Mutating a minibinder against a DUF952 domain-containing protein

The target is a bacterial DUF952 domain-containing protein: MAWKEKPVRRIYHLVPKAVWEQVGAGPYRPASLASEGFIHCSHHHQVAWAANRFYAEEPELLVLDIDPDLLGSRVVDEPGDTGEHFPHIYGPLERAAVTQVRPLQRGPDGRWTFPGERETETTS

The starting minibinder is: QPTFEEFRRMYLPGVLAEYRVYAKRGDKRGIKRAERRLKNSPNPYARELEEPFLEELRRLAAQ

Here is the predicted structure of the unmutated complex.
């Protein structure tokens, strides 16, 4: 009987590159953790929307891939300002939970894009 | 039970990282928005960060 790996669930956090370069090696505590009590994250399909909503004019934006199973803090899906539910991390972000740090890309129109893990267009 | 000083030590650096980006760009409006977010926080410890935030900004500007 073949062993089958559980599908990997990721949540995502956006941070300007210039800000990320100033964080130390310890747990990551962004300004929102201080002021709001949690870290704003996104599900995959929400990343581009959040990037364009909050970071349209940033020259370089990073996306952090986060494995929620490696977090020491609770993740709660809660309504954002539009009513849609977004994942929020209620505590500092441990570096071990960050599985990838990569620059977010702009599309040809200059808007932020975040293509799917296999952005092969499914044609019917 | 963090004291304010423990809270400040843990959380002020992340707040200042954002400010330093605004400062490098000469974005005075961004600095004012960052200050207002602290002032308007529902967390009283975050509201009290405004004073140490401004103090640290003045110290960095003197370098």
């Amino acid at each position: 009987m073949a062993w089958k790996e559980k599908p990997v669930r990721r949540i995502y956090h956006l941070v300007p590159k210039a800000v990320w370069e100033q964080v130390g090696a310890g747990p990551y505590r962004p300004a929102s953790l201080a002021s709001e009590g949690f870290i704003h994250c996104s599900h995959h399909h929400q990343v581009a929307w959040a990037a364009n909503r909050f970071y349209a004019e940033e020259p370089e934006l990073l996306v952090l891939d986060i494995d929620p199973d490696l977090l020491g803090s609770r993740v709660v899906d809660e309504p954002g300002d539009t009513g849609e539910h977004f994942p929020h991390i209620y505590g500092p972000l441990e570096r071990a939970a960050v599985t990838q740090v990569r620059p977010l890309q702009r599309g040809p129109d200059g808007r932020w894009t975040f293509p799917g893990e296999r952005e092969t267009e499914t044609t019917s | 039970q963090p004291t304010f000083e423990e809270f400040r030590r843990m959380y002020l650096p992340g707040v200042l990282a954002e400010y330093r980006v605004y400062a490098k760009r000469g974005d005075k409006r961004g600095i004012k928005r960052a200050e207002r977010r602290l002032k308007n926080s529902p967390n009283p410890y975050a509201r009290e960060l405004e004073e140490p935030f401004l103090e640290e900004l003045r110290r960095l500007a003197a370098q």

Every structure and outcome described here is a model's prediction, and none is an experimental measurement.

1. Let's talk about Tyr11→Gly, Ala17→Asn, Val21→Tyr and Arg25→Ala, all in the binder's first helix. Tyr11 lies against target Arg29, Leu33 and Ala34, Ala17 against target Gln22, and Val21 against target Ala18 and Val19, while Arg25 forms a salt bridge with target Glu58. Together the mutations badly hurt predicted binding relative to the starting design. The variant has no reliable placement on the target, plausibly because so much of the contact face changes at once.

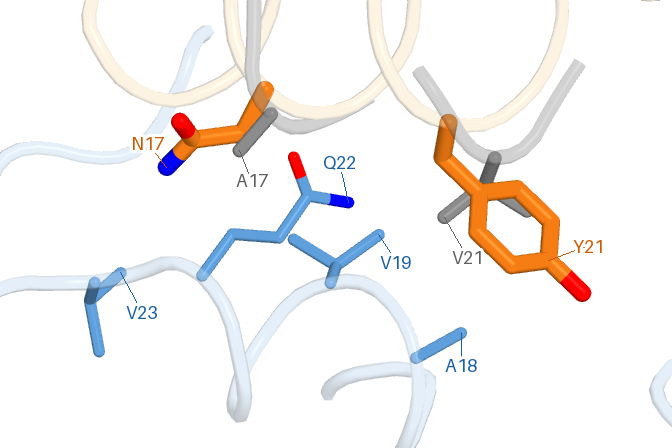
Val21→Tyr and Ala17→Asn laid onto the earlier pose, with old side chains gray, new ones orange, and target Ala18, Val19, Gln22 and Val23 blue. The close-ups each come from a single predicted structure, whose polar contacts are dashed; only those that persist from model to model count as bonds in the text.

2. Gly14→Met adds a side chain where the first helix only grazes target Arg29 and Ala31. Carrying it, the binder is predicted to interact far more weakly than the starting design. The methionine reaches target Val23, Tyr28, Arg29 and Pro30, but extra contact need not mean a better fit: its bulk may keep the helix from seating closely.

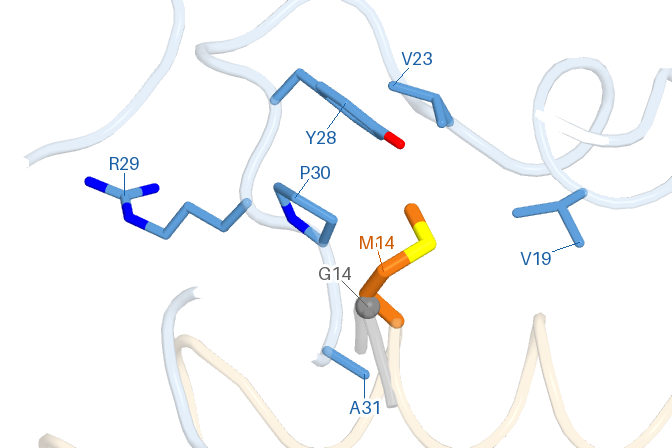
Gly14→Met among target Val23, Tyr28, Arg29, Pro30 and Ala31.

3. This step combines Ala17→Glu and Arg20→Pro, both at contacts with target Gln22, Arg25→Lys at the salt bridge, and Ser41→Arg, at a loop serine that hydrogen-bonds to the backbone of target Ser35. Our model estimates that the set greatly diminishes binding. No dependable pose emerges. Proline, which lacks the backbone NH a helix needs, is one suspect among several.

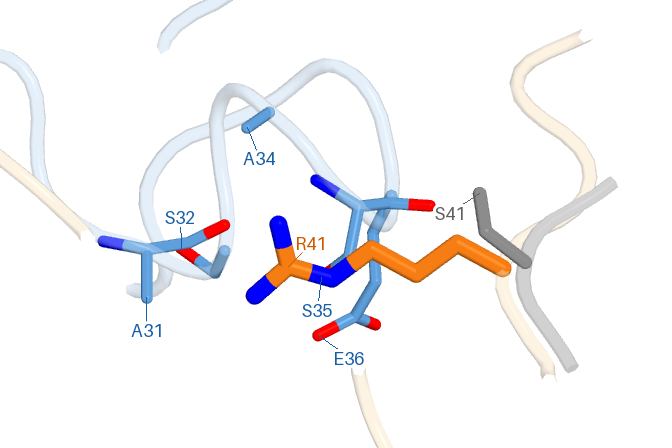
Ser41→Arg laid onto the earlier pose, near target Ala34, Ser35 and Glu36.

4. Ala17→Met and Arg20→Gly replace the same neighbours of target Gln22, while Ser41→Asp and Pro42→Asn alter the loop beside target Ser35. The computed call is far worse. Again the binding position is uncertain. Glycine may loosen the helix, and a charged aspartate cannot donate a hydrogen bond as serine's hydroxyl can.

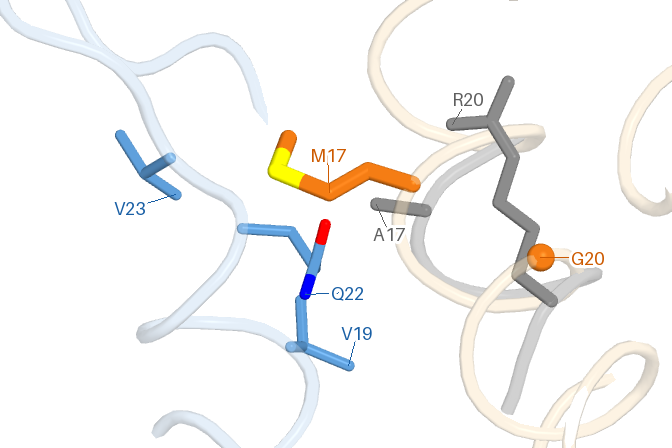
Ala17→Met and Arg20→Gly with target Val19, Gln22 and Val23.

5. Next come Pro2→Met, Lys24→Arg, Arg37→Gly and Pro42→Lys. Binder Pro2 and Lys24 have no lasting target contact, and Arg37, in the second helix, and Pro42 only brush target Ser35. The prediction marks this set as affinity-enhancing, and it becomes the best design so far. Arg24 now grazes target Gln22, Gly37 stays marginally against target Ser35, and Met2 and Lys42 hold no steady contact. These small differences don't explain the gain.

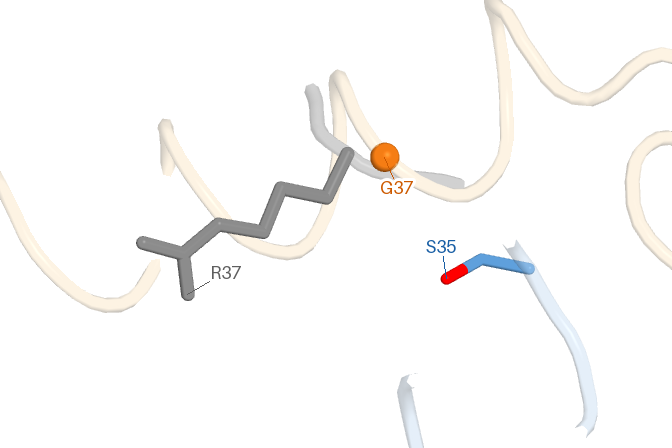
Arg37→Gly beside target Ser35.

6. Tyr11→Leu replaces the ring resting on target Arg29, Leu33 and Ala34, while Lys28→Arg, Gly30→Lys and Ile31→Val change second-helix positions without steady target contact. Introduced into this binder, they are a large setback for predicted binding. Leu11 keeps the tyrosine's partners, and Lys30 skims target Phe54 and Tyr55, so the contacts offer no clear cause.

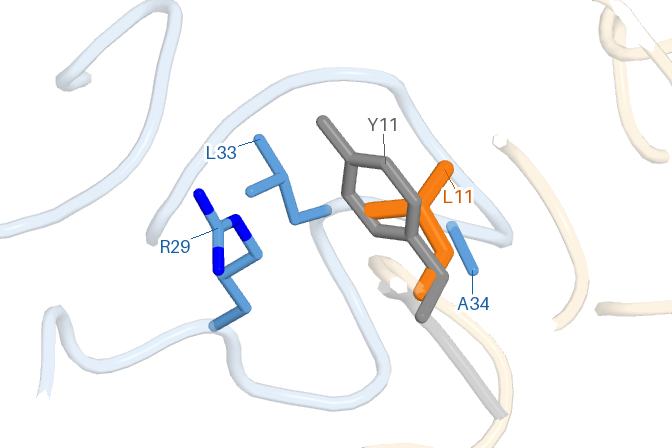
Tyr11→Leu with target Arg29, Leu33 and Ala34.

7. Now consider Tyr11→Leu alone, on that same patch. It severely hurts modelled binding. Leucine still meets target Arg29, Leu33 and Ala34, but binder Glu18 loses its hydrogen bond to the backbone of target Ala31. The broad, flat ring probably fits this surface in a way that a shorter, branched side chain cannot, which could also account for step 6.

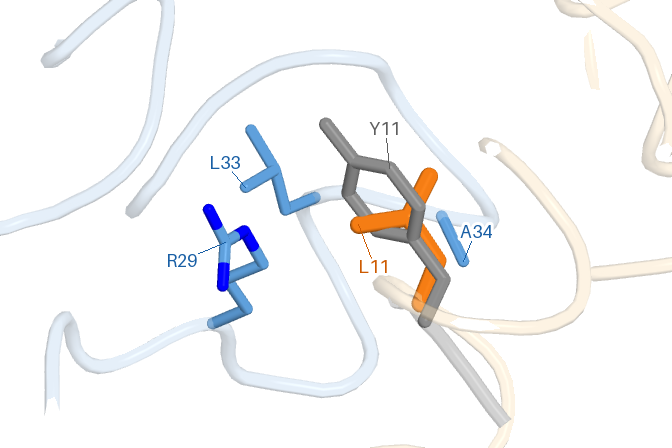
Tyr11→Leu against target Arg29, Leu33 and Ala34.

8. Here Tyr11→Leu comes with Tyr19→Phe, at a first-helix position off the interface, and Leu49→His, where the third helix lightly touches target Ala34. With these, the binder's expected interaction is far weaker than that of the best design so far. There is no trustworthy pose to inspect, though losing the ring at position 11 may be reason enough.

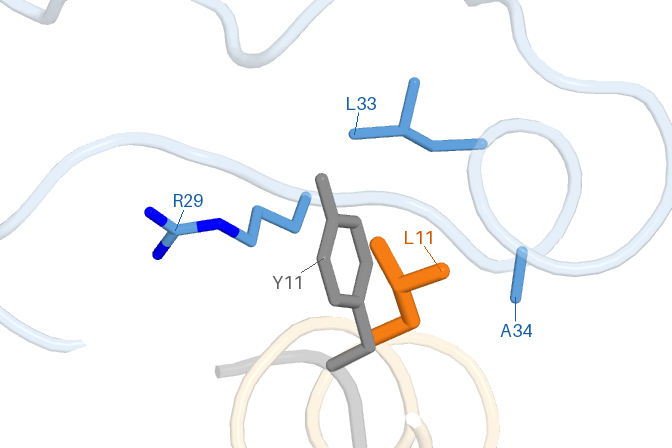
Tyr11→Leu shown with target Arg29, Leu33 and Ala34.

9. Ala34→Leu enlarges a residue in the binder's second helix that has no regular target contact. The model estimates that this boosts binding, and the mutation is carried forward. Leu34 just reaches target Ala31, which also meets the first helix. It may extend that nonpolar patch or steady the binder's own fold.

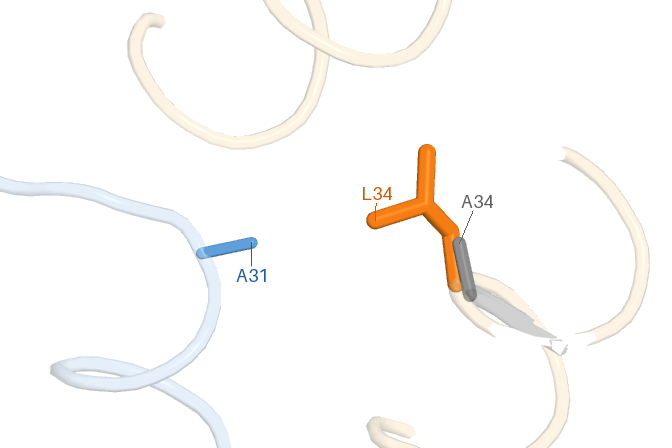
Binder Ala34→Leu near target Ala31.

10. Met10→Asp changes a residue lying along target Arg29, Tyr11→Leu removes the ring next door, and Asp27→Asn alters a loop residue with no steady target partner. The predicted verdict is worse. Asp10 still meets target Arg29, whereas Leu11 keeps only target Leu33 and Ala34. Hydrogen bonds appear from Asn27 to target Glu58 and from binder Ser41 to the backbone of target Ala34, and the binder's own Arg29 pairs with target Glu57. These may partly offset the missing tyrosine.

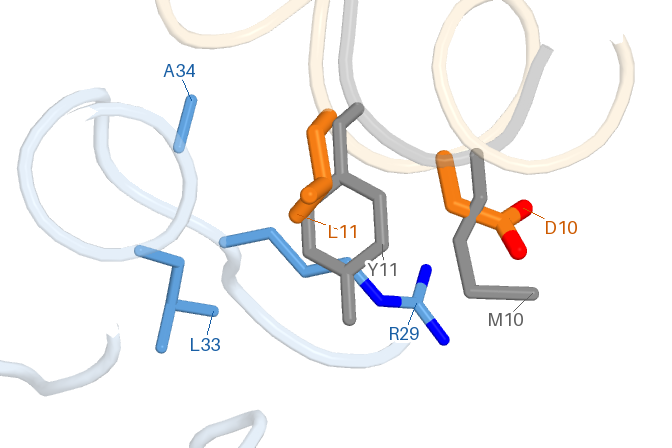
Tyr11→Leu and Met10→Asp with target Arg29, Leu33 and Ala34.

11. The mutations are Glu18→Lys, Arg20→Leu, Val21→Leu and Leu34→Gly. Glu18 sits on target Val19 and Ala31, bonding to the latter's backbone, Val21 covers target Ala18 and Val19, and Arg20 and Leu34 brush target Gln22 and Ala31 respectively. The set is computed to be strongly affinity-reducing. Lys18 retains only packing with target Ala31, Leu21 shifts to target Pro16 and Ala18, Leu20 and Gly34 disengage, and binder Arg25 leaves target Pro59. The lost hydrogen bond and uncovered target Val19 probably both contribute.

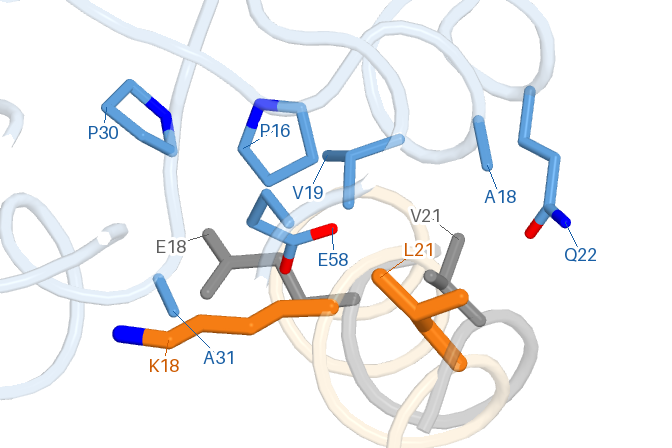
Val21→Leu and Glu18→Lys with target residues including Pro16, Ala18, Val19 and Ala31.

12. Ala46→Val sits in the third helix, in glancing contact with target Ala34 and Ser35. In this binder it is a setback for predicted binding. The contacts are unchanged and don't say why, although a β-branched valine generally suits a helix less well than alanine.

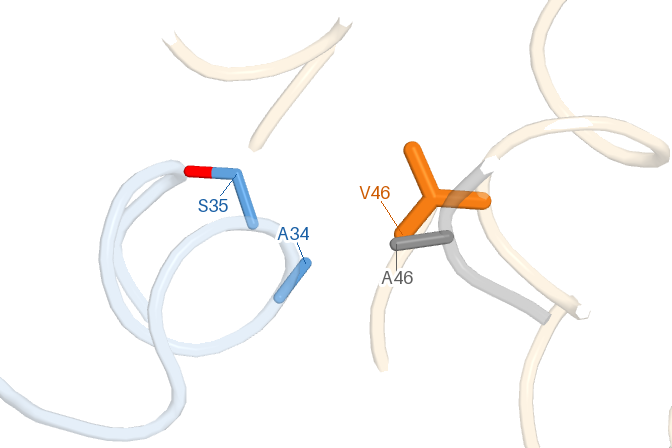
Ala46→Val beside target Ala34 and Ser35.

13. Let's turn to Met10→Lys, Arg24→Lys, Arg29→Ala and Gly30→Ile. Met10 rests on target Arg29, Arg24 grazes target Gln22, and the other two make no consistent target contact. The combination hurts predicted binding. Lys10 keeps the packing but brings a positive charge close to target Arg29, Lys24 loses its light contact, and binder Ala46 settles onto target Ser35. Repulsion is possible, but this step doesn't isolate it.

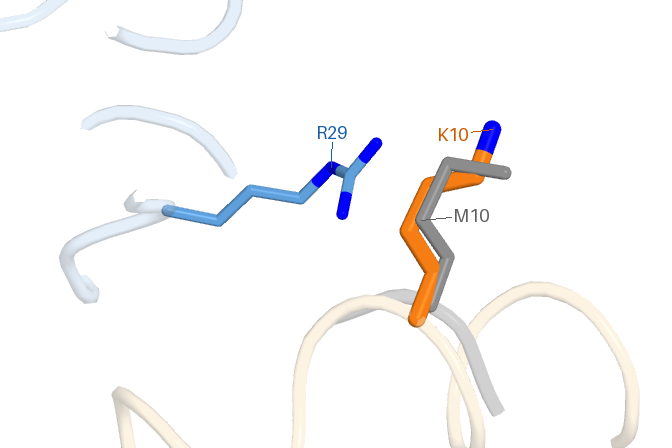
Met10→Lys next to target Arg29.

14. Gly14→Ala, Arg24→Gly and Ala46→Arg all alter light contacts: Gly14 with target Arg29 and Ala31, Arg24 with target Gln22, and Ala46 with target Ala34 and Ser35. Carrying them, the binder has a far weaker modelled interaction than the best design so far. Its placement is unresolved. Crowding would fit steps 2 and 12, where positions 14 and 46 were each enlarged alone.

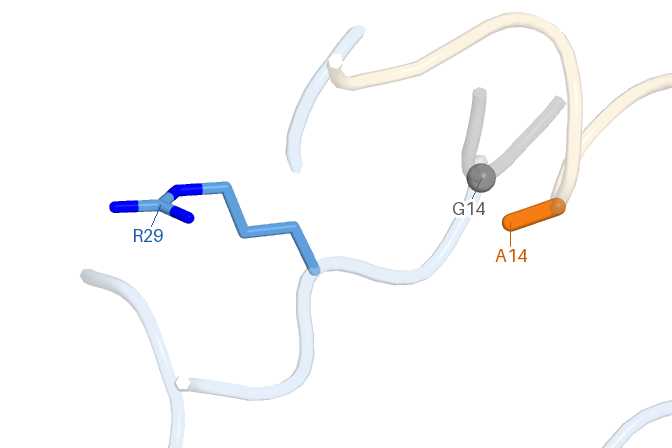
Gly14→Ala with target Arg29.

15. Met10→Arg changes the side chain against target Arg29, while Lys32→Glu and Glu50→Ala fall off the interface in the second and third helices. By the model's estimate they boost binding, and all three are kept. Arg10 lies against target Arg29 despite the like charge, so repulsion alone is a doubtful explanation for step 13. Binder Ala17 gains target Val19, Leu34 closes onto target Ala31, and Ser41 bonds to the backbone of target Ala34, which binder Phe7 lets go. The binder seems to reseat slightly, though no single mutation can take the credit.

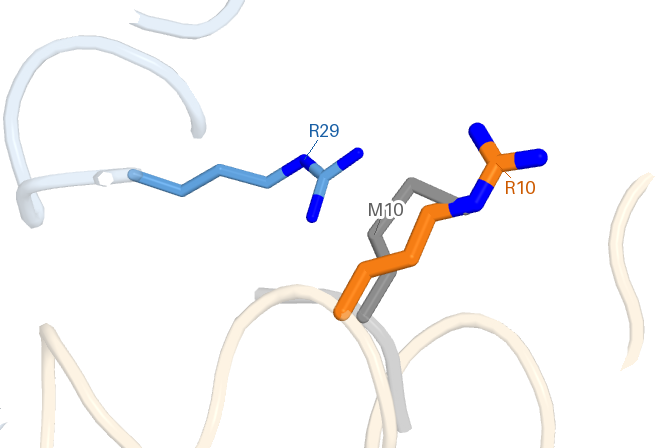
Met10→Arg next to target Arg29.

16. Tyr11→Leu is tried alone in this new background, where the ring still covers target Arg29, Leu33 and Ala34. The model's call is far worse. Leucine keeps those partners and binder Phe7 regains target Ala34, but binder Arg10, Ala17 and Leu34 lose their packing with target Arg29, Val19 and Ala31 respectively. As in step 7, the tyrosine appears to position other parts of the interface.

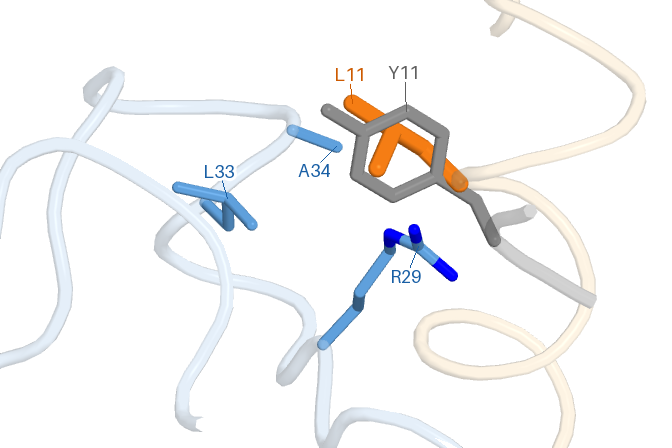
Tyr11→Leu beside target Arg29, Leu33 and Ala34.

17. Asp27→Asn, by itself, neutralises a loop residue with no persistent target contact. It is annotated as reducing predicted affinity. Asn27 only skims target Glu58, and binder Leu38 gains target Ser35. Meanwhile, hydrogen bonds from binder Ser41 to the backbone of target Ala34, and between the backbones of binder Lys42 and target Ser35, disappear. The cost may therefore arise at that distant loop.

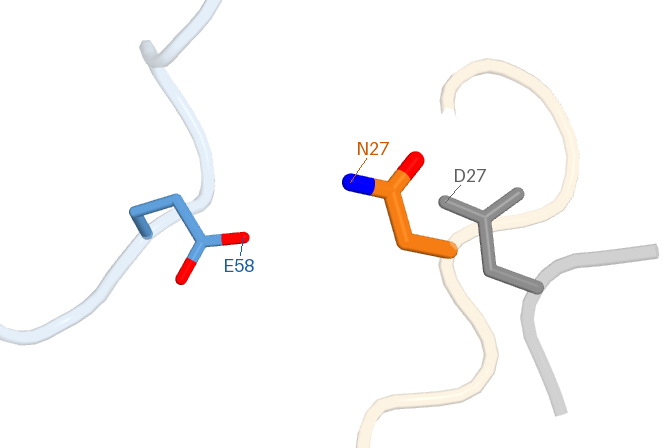
Asp27→Asn near target Glu58.

18. Tyr11→Ala trims the ring on target Arg29, Leu33 and Ala34 to a methyl group, Leu34→Phe enlarges the residue on target Ala31, and Arg20→Met and Ala46→Tyr change faint contacts with target Gln22 and Ala34 respectively. Introduced together, they are a major setback for expected binding. The model settles on no pose. Losing the tyrosine while adding bulk elsewhere plausibly spoils the fit.

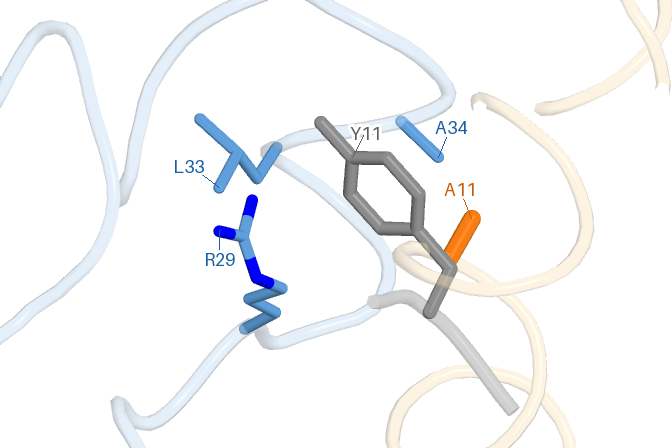
Tyr11→Ala with target Arg29, Leu33 and Ala34.

19. Let's look at Pro13→Val, Ala17→Asn, Arg20→Ser and Gly37→His. Ala17 nestles against target Val19 and Gln22, while Pro13, Arg20 and Gly37 graze target Val23, Gln22 and Ser35 respectively. The set greatly hurts predicted binding. Asn17 and Ser20 hydrogen-bond to target Gln22, and binder Phe7 and Leu38 gain packing. However, position 17 leaves target Val19, Leu34 no longer packs against target Ala31, and the loop loses the same hydrogen bonds as in step 17. The new polar contacts apparently cannot repay those losses.

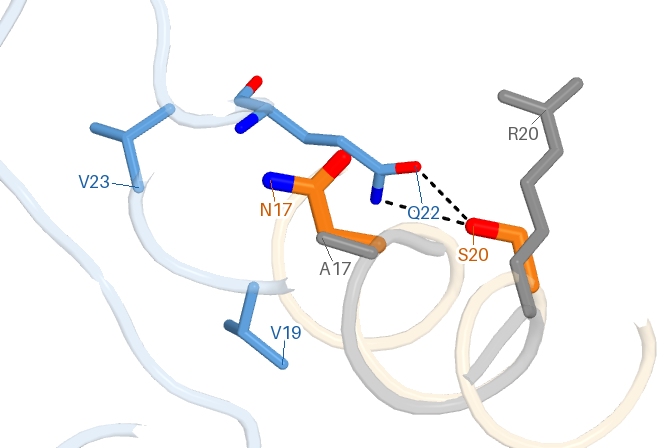
Ala17→Asn and Arg20→Ser with target Val19, Gln22 and Val23.

The best design overall comes from step 15 and is predicted to bind far better than the start. It carries Pro2→Met, Met10→Arg, Lys24→Arg, Lys32→Glu, Ala34→Leu, Arg37→Gly, Pro42→Lys and Glu50→Ala.

Its sequence is: QMTFEEFRRRYLPGVLAEYRVYARRGDKRGIERLERGLKNSKNPYARELAEPFLEELRRLAAQ

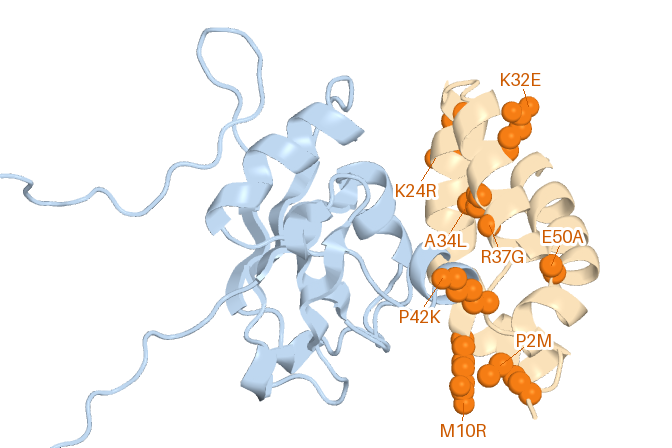
The whole final complex, with the target pale blue, the binder pale orange, and side chains that differ from the start as orange spheres.

The predictions favor a closely seated first helix that carries most of the interface. The clearest preferences are tyrosine at binder position 11, over target Arg29, Leu33 and Ala34, and glycine at 14. The best design also keeps compact, nonpolar Ala17 and Val21 around target Val19, Glu18 bonded to the backbone of target Ala31, and Arg25 paired with target Glu58, and it accommodates Arg10 against target Arg29. Those positions were only changed in groups, so their individual needs are less certain.

Beyond that helix, the predictions favor leucine at binder position 34 against target Ala31, a Ser41–Lys42 loop that hydrogen-bonds to the target backbone at Ala34 and Ser35, and keeping binder Asp27 and Ala46. They argue against shrinking Tyr11, adding bulk at 14 or 46, and probably against trading close packing and backbone hydrogen bonds for new polar contacts with target Gln22.